Substitutions in a nanobody against 3-oxoadipate enol-lactonase

The target is 3-oxoadipate enol-lactonase from Pseudomonadota: MPYLDHAGARLFYTVDGPDGASAIVFSNSLGADHTMWQPQADALAGEYRVVRYDTRGHGRSTFDGKPFDIDTLGRDVLAVLDALEIDTAAFCGLSMGGSTGQWLGIHAPERFSHIVLANTAAKIGGTDGWNTRIATVLRDGMGVMVEPSVQRWFTSGFVARENAAIAPLREVLAALDPQGYAANCAAVRDADFRTTASSITVPVLVIAGSDDPSTTAAEGRALADAIPNARYLELPAAHISSFEQPARFTQALREFLR

The starting nanobody, numbered sequentially along the chain, was: QVQLQESGGGLVQAGGSLTLSCAVSGLTSIIRAVGWFRQAPGKEREFVAAIYVISGFTYYTDSVKGRFTISRDNAKNTVFLQMNSLKPEDTAVYYCAARRKGTKIRVGRPEAYAYWGQGTQVTVSS

This is the structural model for those sequences.
Amino acid sequence: MPYLDHAGARLFYTVDGPDGASAIVFSNSLGADHTMWQPQADALAGEYRVVRYDTRGHGRSTFDGKPFDIDTLGRDVLAVLDALEIDTAAFCGLSMGGSTGQWLGIHAPERFSHIVLANTAAKIGGTDGWNTRIATVLRDGMGVMVEPSVQRWFTSGFVARENAAIAPLREVLAALDPQGYAANCAAVRDADFRTTASSITVPVLVIAGSDDPSTTAAEGRALADAIPNARYLELPAAHISSFEQPARFTQALREFLR
Amino acid sequence: QVQLQESGGGLVQAGGSLTLSCAVSGLTSIIRAVGWFRQAPGKEREFVAAIYVISGFTYYTDSVKGRFTISRDNAKNTVFLQMNSLKPEDTAVYYCAARRKGTKIRVGRPEAYAYWGQGTQVTVSS
């Protein structure tokens, strides 16, 4: 029963914690699923209604194979809230989920009390780099992406220390539908909030990784500077800072949501 | 305020189709969802379907799933209820209703809706 049908996709979601508690929705990075947020869900479900979903074409969520854009990804979050009859929630998105969060802050600000934008930018990457990645996964499948992604996602020290903890994330990426991955790459490629992020009036926390090679700390700082009501926090982590620095990330969420 | 005007009701034979329309006017920016309810003689008003105006997410009561489709034309602020495979049990007055932003009551409850149309009669003959 943890599925909803929306706009040609079947979206998987989970809800943890008390039904009456303040809700927070977590939105996964490209190549991941709801399980990347397990450290946050475990820590927060005692006091929050923790909603996680798999982005269309990721994890247990499907889609109809048709192209979509960041508008669709944003409306998917709203559909999850509407299906759960949640009028207002906090939002936390990482990377691709951060692009989704910017869209939500611009187009549906009344639905969100707080927005956390982690390891993201107003414009992620360049067109040629994205088109190369799309072509690679459509030609070769997901296996070739696994180790290069892990090397961007985590510092080398973390990979060495926590290889067993990372293994499920490798498995999620390896099992991902290449068509779903590619469609989401295109949505991220085409998202550009550099001229519109300044219209976000919801309270924002931007979290960056000091060692993030994909969406740099400088890009995170620029995003925070562009948003009128934004705070900035930098963590000693690479791209998936919520998994690499789970205690610090979770504490920052608690303090920001208070 | 918000005003709702239904149209498209009428008499149809079992197995037939009708499309109901709901024109939404006035201060439409405060509306979260538009729904259809129906009331047969001697019965309570019951939920049929709703659509959320921004997400596009839809709800249906079980008895109409697969037969009825709710949709919205954003340009005209019009919500449609396409009713296919109609049965005599679908005979009722159909009401369009609008739900405000911020409402805490469940989407299927009449109390969740602040604005109502006058109703349109649908009669399905056997």

All structures and binding changes here were predicted computationally, and none was measured.

Round 1 made R32S in CDR1 and Y52T in CDR2, which, from what the model said, likely diminished binding greatly. Binder R32 had formed a salt bridge with target D87 and rested against target R111 despite their like charges, while binder Y52 lay against target D82. The variant could not be placed reliably on the target. Serine has neither arginine's reach nor its charge, a plausible cause, though the two substitutions were not tested separately.

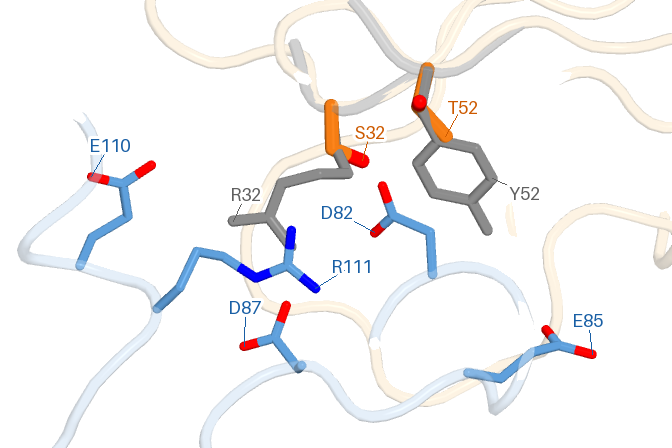
R32S and Y52T overlaid on the earlier pose near target D82, D87 and R111, with old side chains gray, new ones orange and target residues blue. Each close-up shows one of several predicted models, with close polar atoms joined by dashes; only those that persist from model to model count as bonds in the text.

When it came to round 2, F57P in CDR2 with I105V in CDR3, predicted binding got much worse. Binder F57 had covered target L4, A79, D82 and A83, whereas I105 only grazed target E85. No dependable pose emerged. Proline probably could not replace a broad ring on that mostly nonpolar patch, and it may also have bent the backbone.

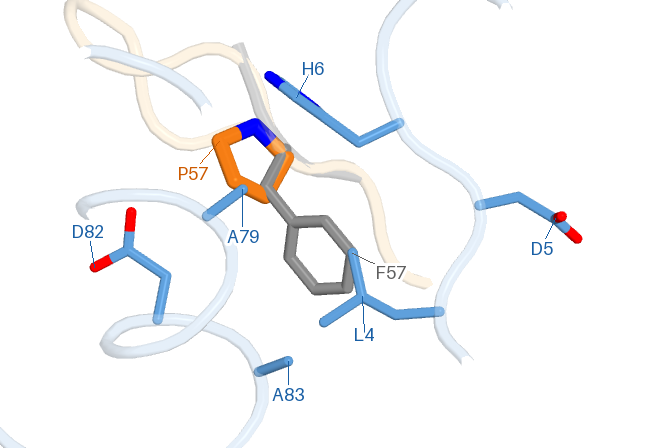
F57P overlaid on the earlier pose beside target L4, A79, D82 and A83.

In round 3, the binder bearing Y52G and T103V was predicted to stick better than the starting design. Glycine left position 52 with little contact, but binder Y59 now settled against target D82, while binder S55 lost its contact with target A79. Position 103 in CDR3 only brushed target D87, before and after. Removing the tyrosine may have let CDR2 seat differently, although either substitution could have helped. Both were carried forward.

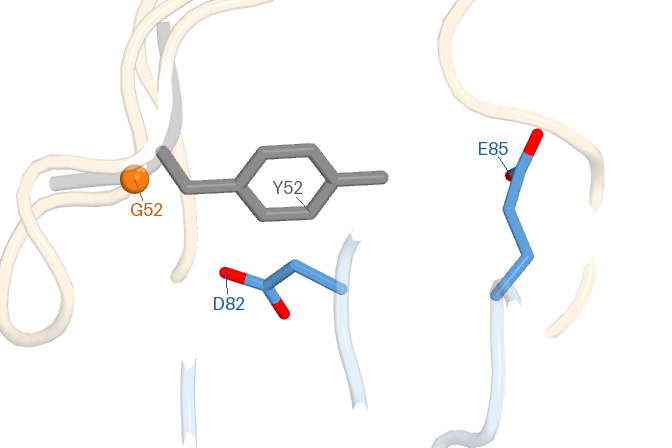
Y52G with target D82 and E85.

Round 4 introduced V53I, Y59R and V107I, and the modelled variant associated less readily than the running best. Binder Y59 had packed on target D82 and hydrogen-bonded to its backbone. Arginine instead bonded to the backbone of target A83 and paired with target E85. Binder I107 kept valine's backbone hydrogen bond to E85 but lost the packing there, and position 53 made no lasting contact either way. The new salt bridge apparently did not repay the lost fit.

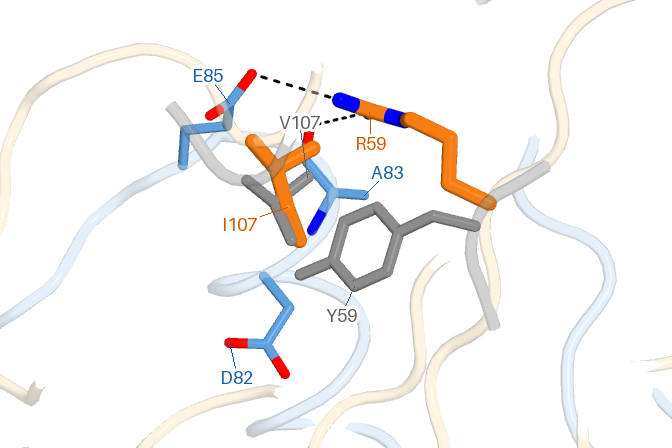
Y59R and V107I with target D82, A83 and E85.

As for round 5, G52H with S55Y, the binder was predicted to hold the target far more loosely. Binder S55 had made a backbone hydrogen bond to target H6, packed on target L78 and hydrogen-bonded to target D82. G52 had hardly reached the target. With rings at both positions there was no convincing pose, possibly because they crowded CDR2 against the target helix.

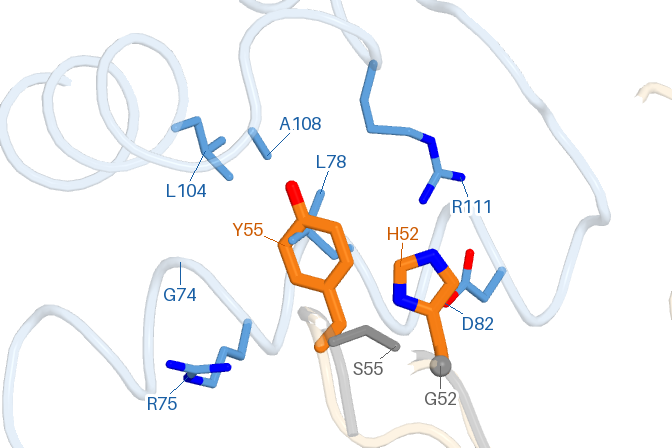
S55Y and G52H overlaid on the earlier pose near target R75, L78 and D82.

Round 6 tried Y59K and K104N, which by the model's account likely weakened binding. Lysine gave up the tyrosine's contacts with target D82 for a salt bridge to target E85, and binder N104 sat closer against target D87 than K104 had. Salt bridges from binder K101 to target E110 and from binder R106 to target E85 disappeared. As in round 4, a positive side chain at 59 seemed a poor trade for the ring, though again it had company.

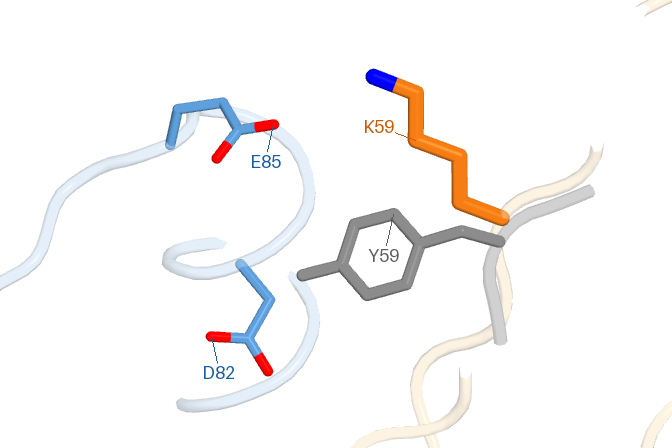
Y59K with target D82 and E85.

With V53A and K101L in round 7, predicted binding got better. Binder L101 kept lysine's packing on target E110 without the salt bridge, and position 53 still had no stable contact. Binder R32 gained salt bridges with target D82 and E85 and packed on target D87, while binder R106 lost its bridge to E85. The gain may have come from R32 engaging this acidic cluster more fully, but neither substitution can be credited alone. This became the running best.

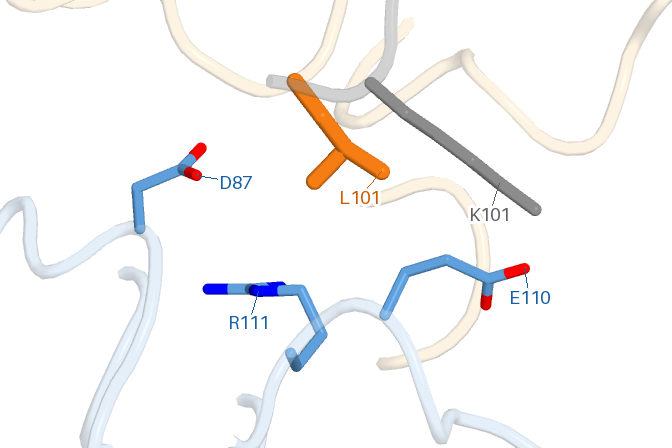
K101L with target D87, E110 and R111.

The round 8 binder, bearing S29R and G56L, was expected to stick about as well as the running best. Binder S29 and G56 had only skimmed target E110 and H6, respectively. Arginine now formed a salt bridge with E110, and leucine leaned on target R75. The contacts do not explain the lack of a gain, though exposed salt bridges often yield little because they compete with water. Neither substitution was kept.

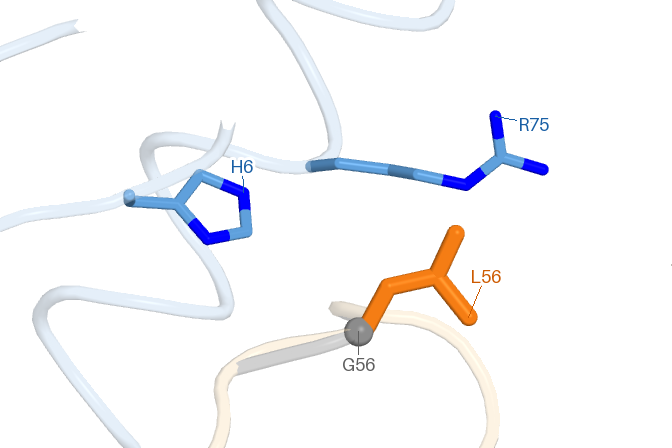
G56L with target H6 and R75.

Round 9 paired R32Y with S55E, giving a variant predicted to associate far less readily than the running best. No trustworthy pose was found. Tyrosine could not supply the charge with which binder R32 had bridged target D82, E85 and D87. Glutamate at binder position 55 also put a negative charge where serine had hydrogen-bonded to D82. Either could have disrupted the interface.

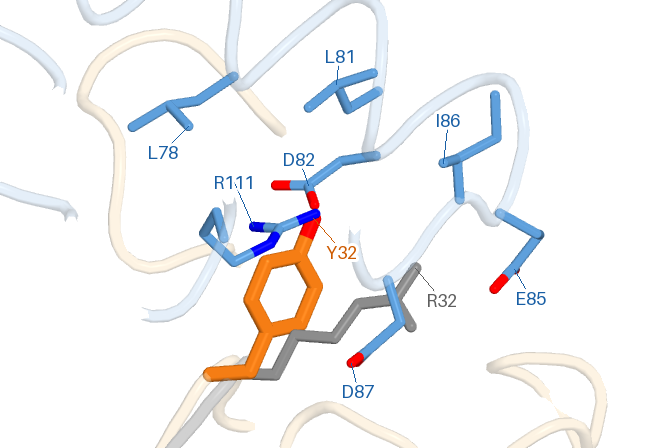
R32Y overlaid on the earlier pose near target D82, E85, D87 and R111.

Regarding round 10, R32Y, F57Y and L101K together left the modelled binding much looser. Binder Y32 packed only on target R111, with all of arginine's salt bridges gone. Binder Y57 retained most of phenylalanine's contacts, apart from target H6, and K101 packed on target E110 as leucine had. The salt bridge from binder R99 to target E85 and the backbone hydrogen bond from binder G102 to target D87 were also lost. Losing R32 looked like the main cause.

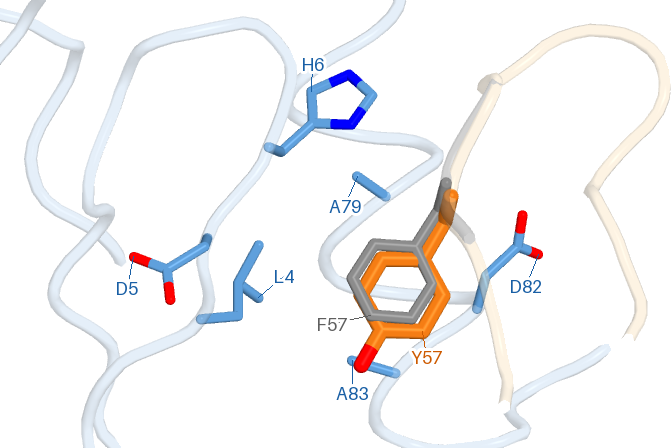
F57Y with target L4, H6, A79, D82 and A83.

Round 11 combined I54W, F57D and L101F, which, going by the model, likely cut binding sharply. Binder I54 had fitted against target L78 and A108, with a backbone hydrogen bond to target R75, and binder L101 had rested on target E110. The variant had no reliable pose. The larger rings may not have fitted, and aspartate at 57 would have placed a charge on the nonpolar patch, next to the like-charged target D82.

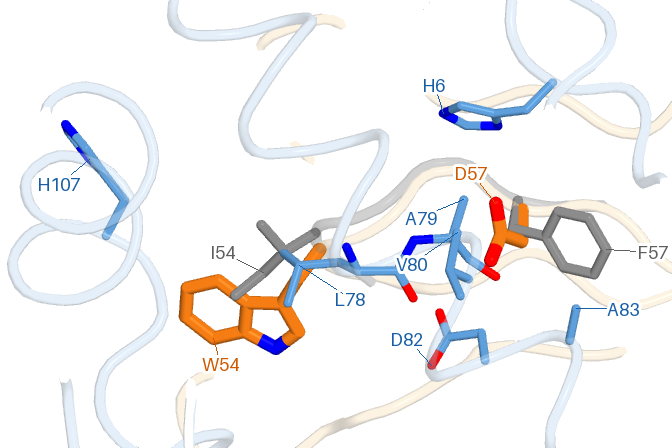
I54W and F57D overlaid on the earlier pose near target H6, L78, A79, D82 and A83.

For S55Q, G56L and L101W in round 12, predicted binding became far worse. The model could not settle on a pose. Since G56L had been tolerated alongside S29R, suspicion fell on the other two. Glutamine may have been too long for serine's place between target H6, L78 and D82, or tryptophan too bulky beside target E110.

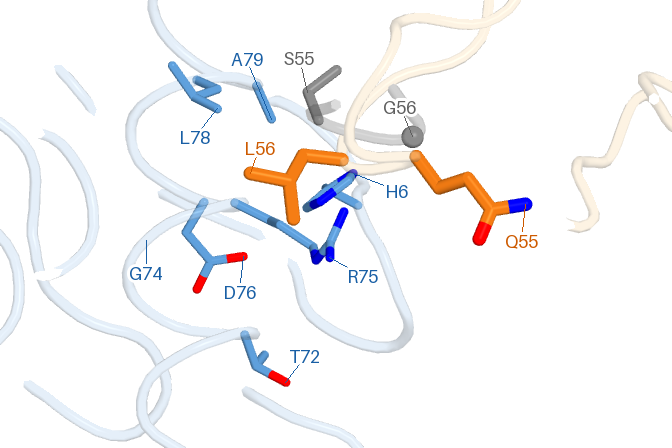
S55Q and G56L overlaid on the earlier pose near target H6, R75, L78 and A79.

The binder bearing R99K, V103I and G108A in round 13 was predicted to stick better than the running best. Binder K99 paired with target D87, where arginine had paired with target E85. I103 newly brushed D87, and position 108 stayed clear of the target. Binder R32 added packing and a hydrogen bond to the backbone at target D82, and binder L101 reached target R111. These CDR3 substitutions may have jointly tightened the fit, and all were carried forward.

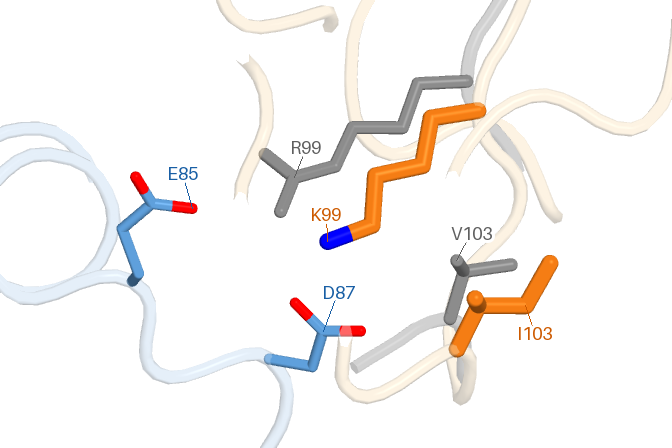
R99K and V103I with target E85 and D87.

Round 14 made R32F, F57Y and L101K, and the computed association was far poorer than for the running best. Binder F32 touched only target R111, abandoning target D82 and D87. Y57 kept phenylalanine's contacts. Binder K101 formed a salt bridge with target E110 but lost leucine's packing on D87 and R111. Binder I54 and S55 also left target A108 and A79, respectively, and K99 lost its salt bridge. As in round 10, the missing arginine was the likeliest cause.

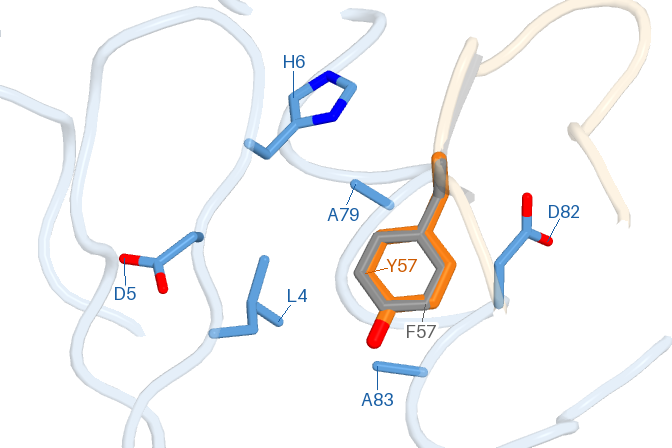
F57Y with target L4, A79, D82 and A83.

The overall best was the round 13 design, carrying Y52G, V53A, R99K, K101L, T103I and G108A relative to the start. It had a confidently modelled interface and was predicted to bind far better than the original.

Its sequence was: QVQLQESGGGLVQAGGSLTLSCAVSGLTSIIRAVGWFRQAPGKEREFVAAIGAISGFTYYTDSVKGRFTISRDNAKNTVFLQMNSLKPEDTAVYYCAAKRLGIKIRVARPEAYAYWGQGTQVTVSS

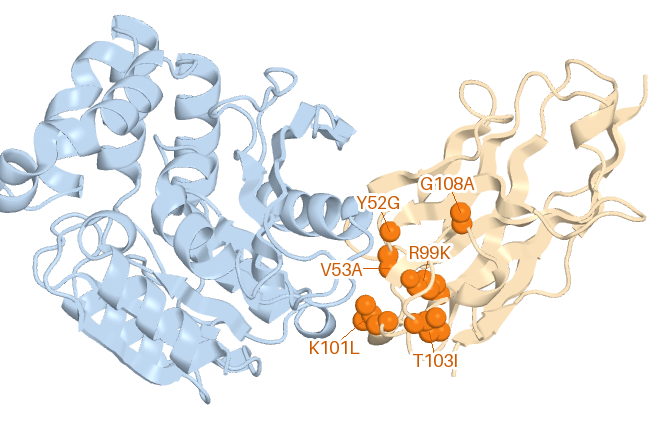
The final complex, with the target pale blue, the binder pale orange and side chains that differ from the start as orange spheres.

For this target, the predictions favored positive charge aimed at the acidic D82, E85 and D87 cluster, chiefly from binder R32 with support from K99. Binder G102 and V107 added backbone hydrogen bonds to that cluster. In CDR2 they favored aliphatic I54 against target L78, a small hydrogen-bonding S55, an aromatic ring at 57 over target L4, A79 and A83, and Y59 against target D82. Small residues at binder 52 and 53 and leucine at 101 belonged to improved combinations, but were never tested alone.

The predictions argued against replacing binder R32, enlarging S55, putting proline or aspartate at 57, or using large rings at 101, although each was seen only in combination. They also gave no reason to chase extra salt bridges, particularly at the cost of the packing made by binder Y59.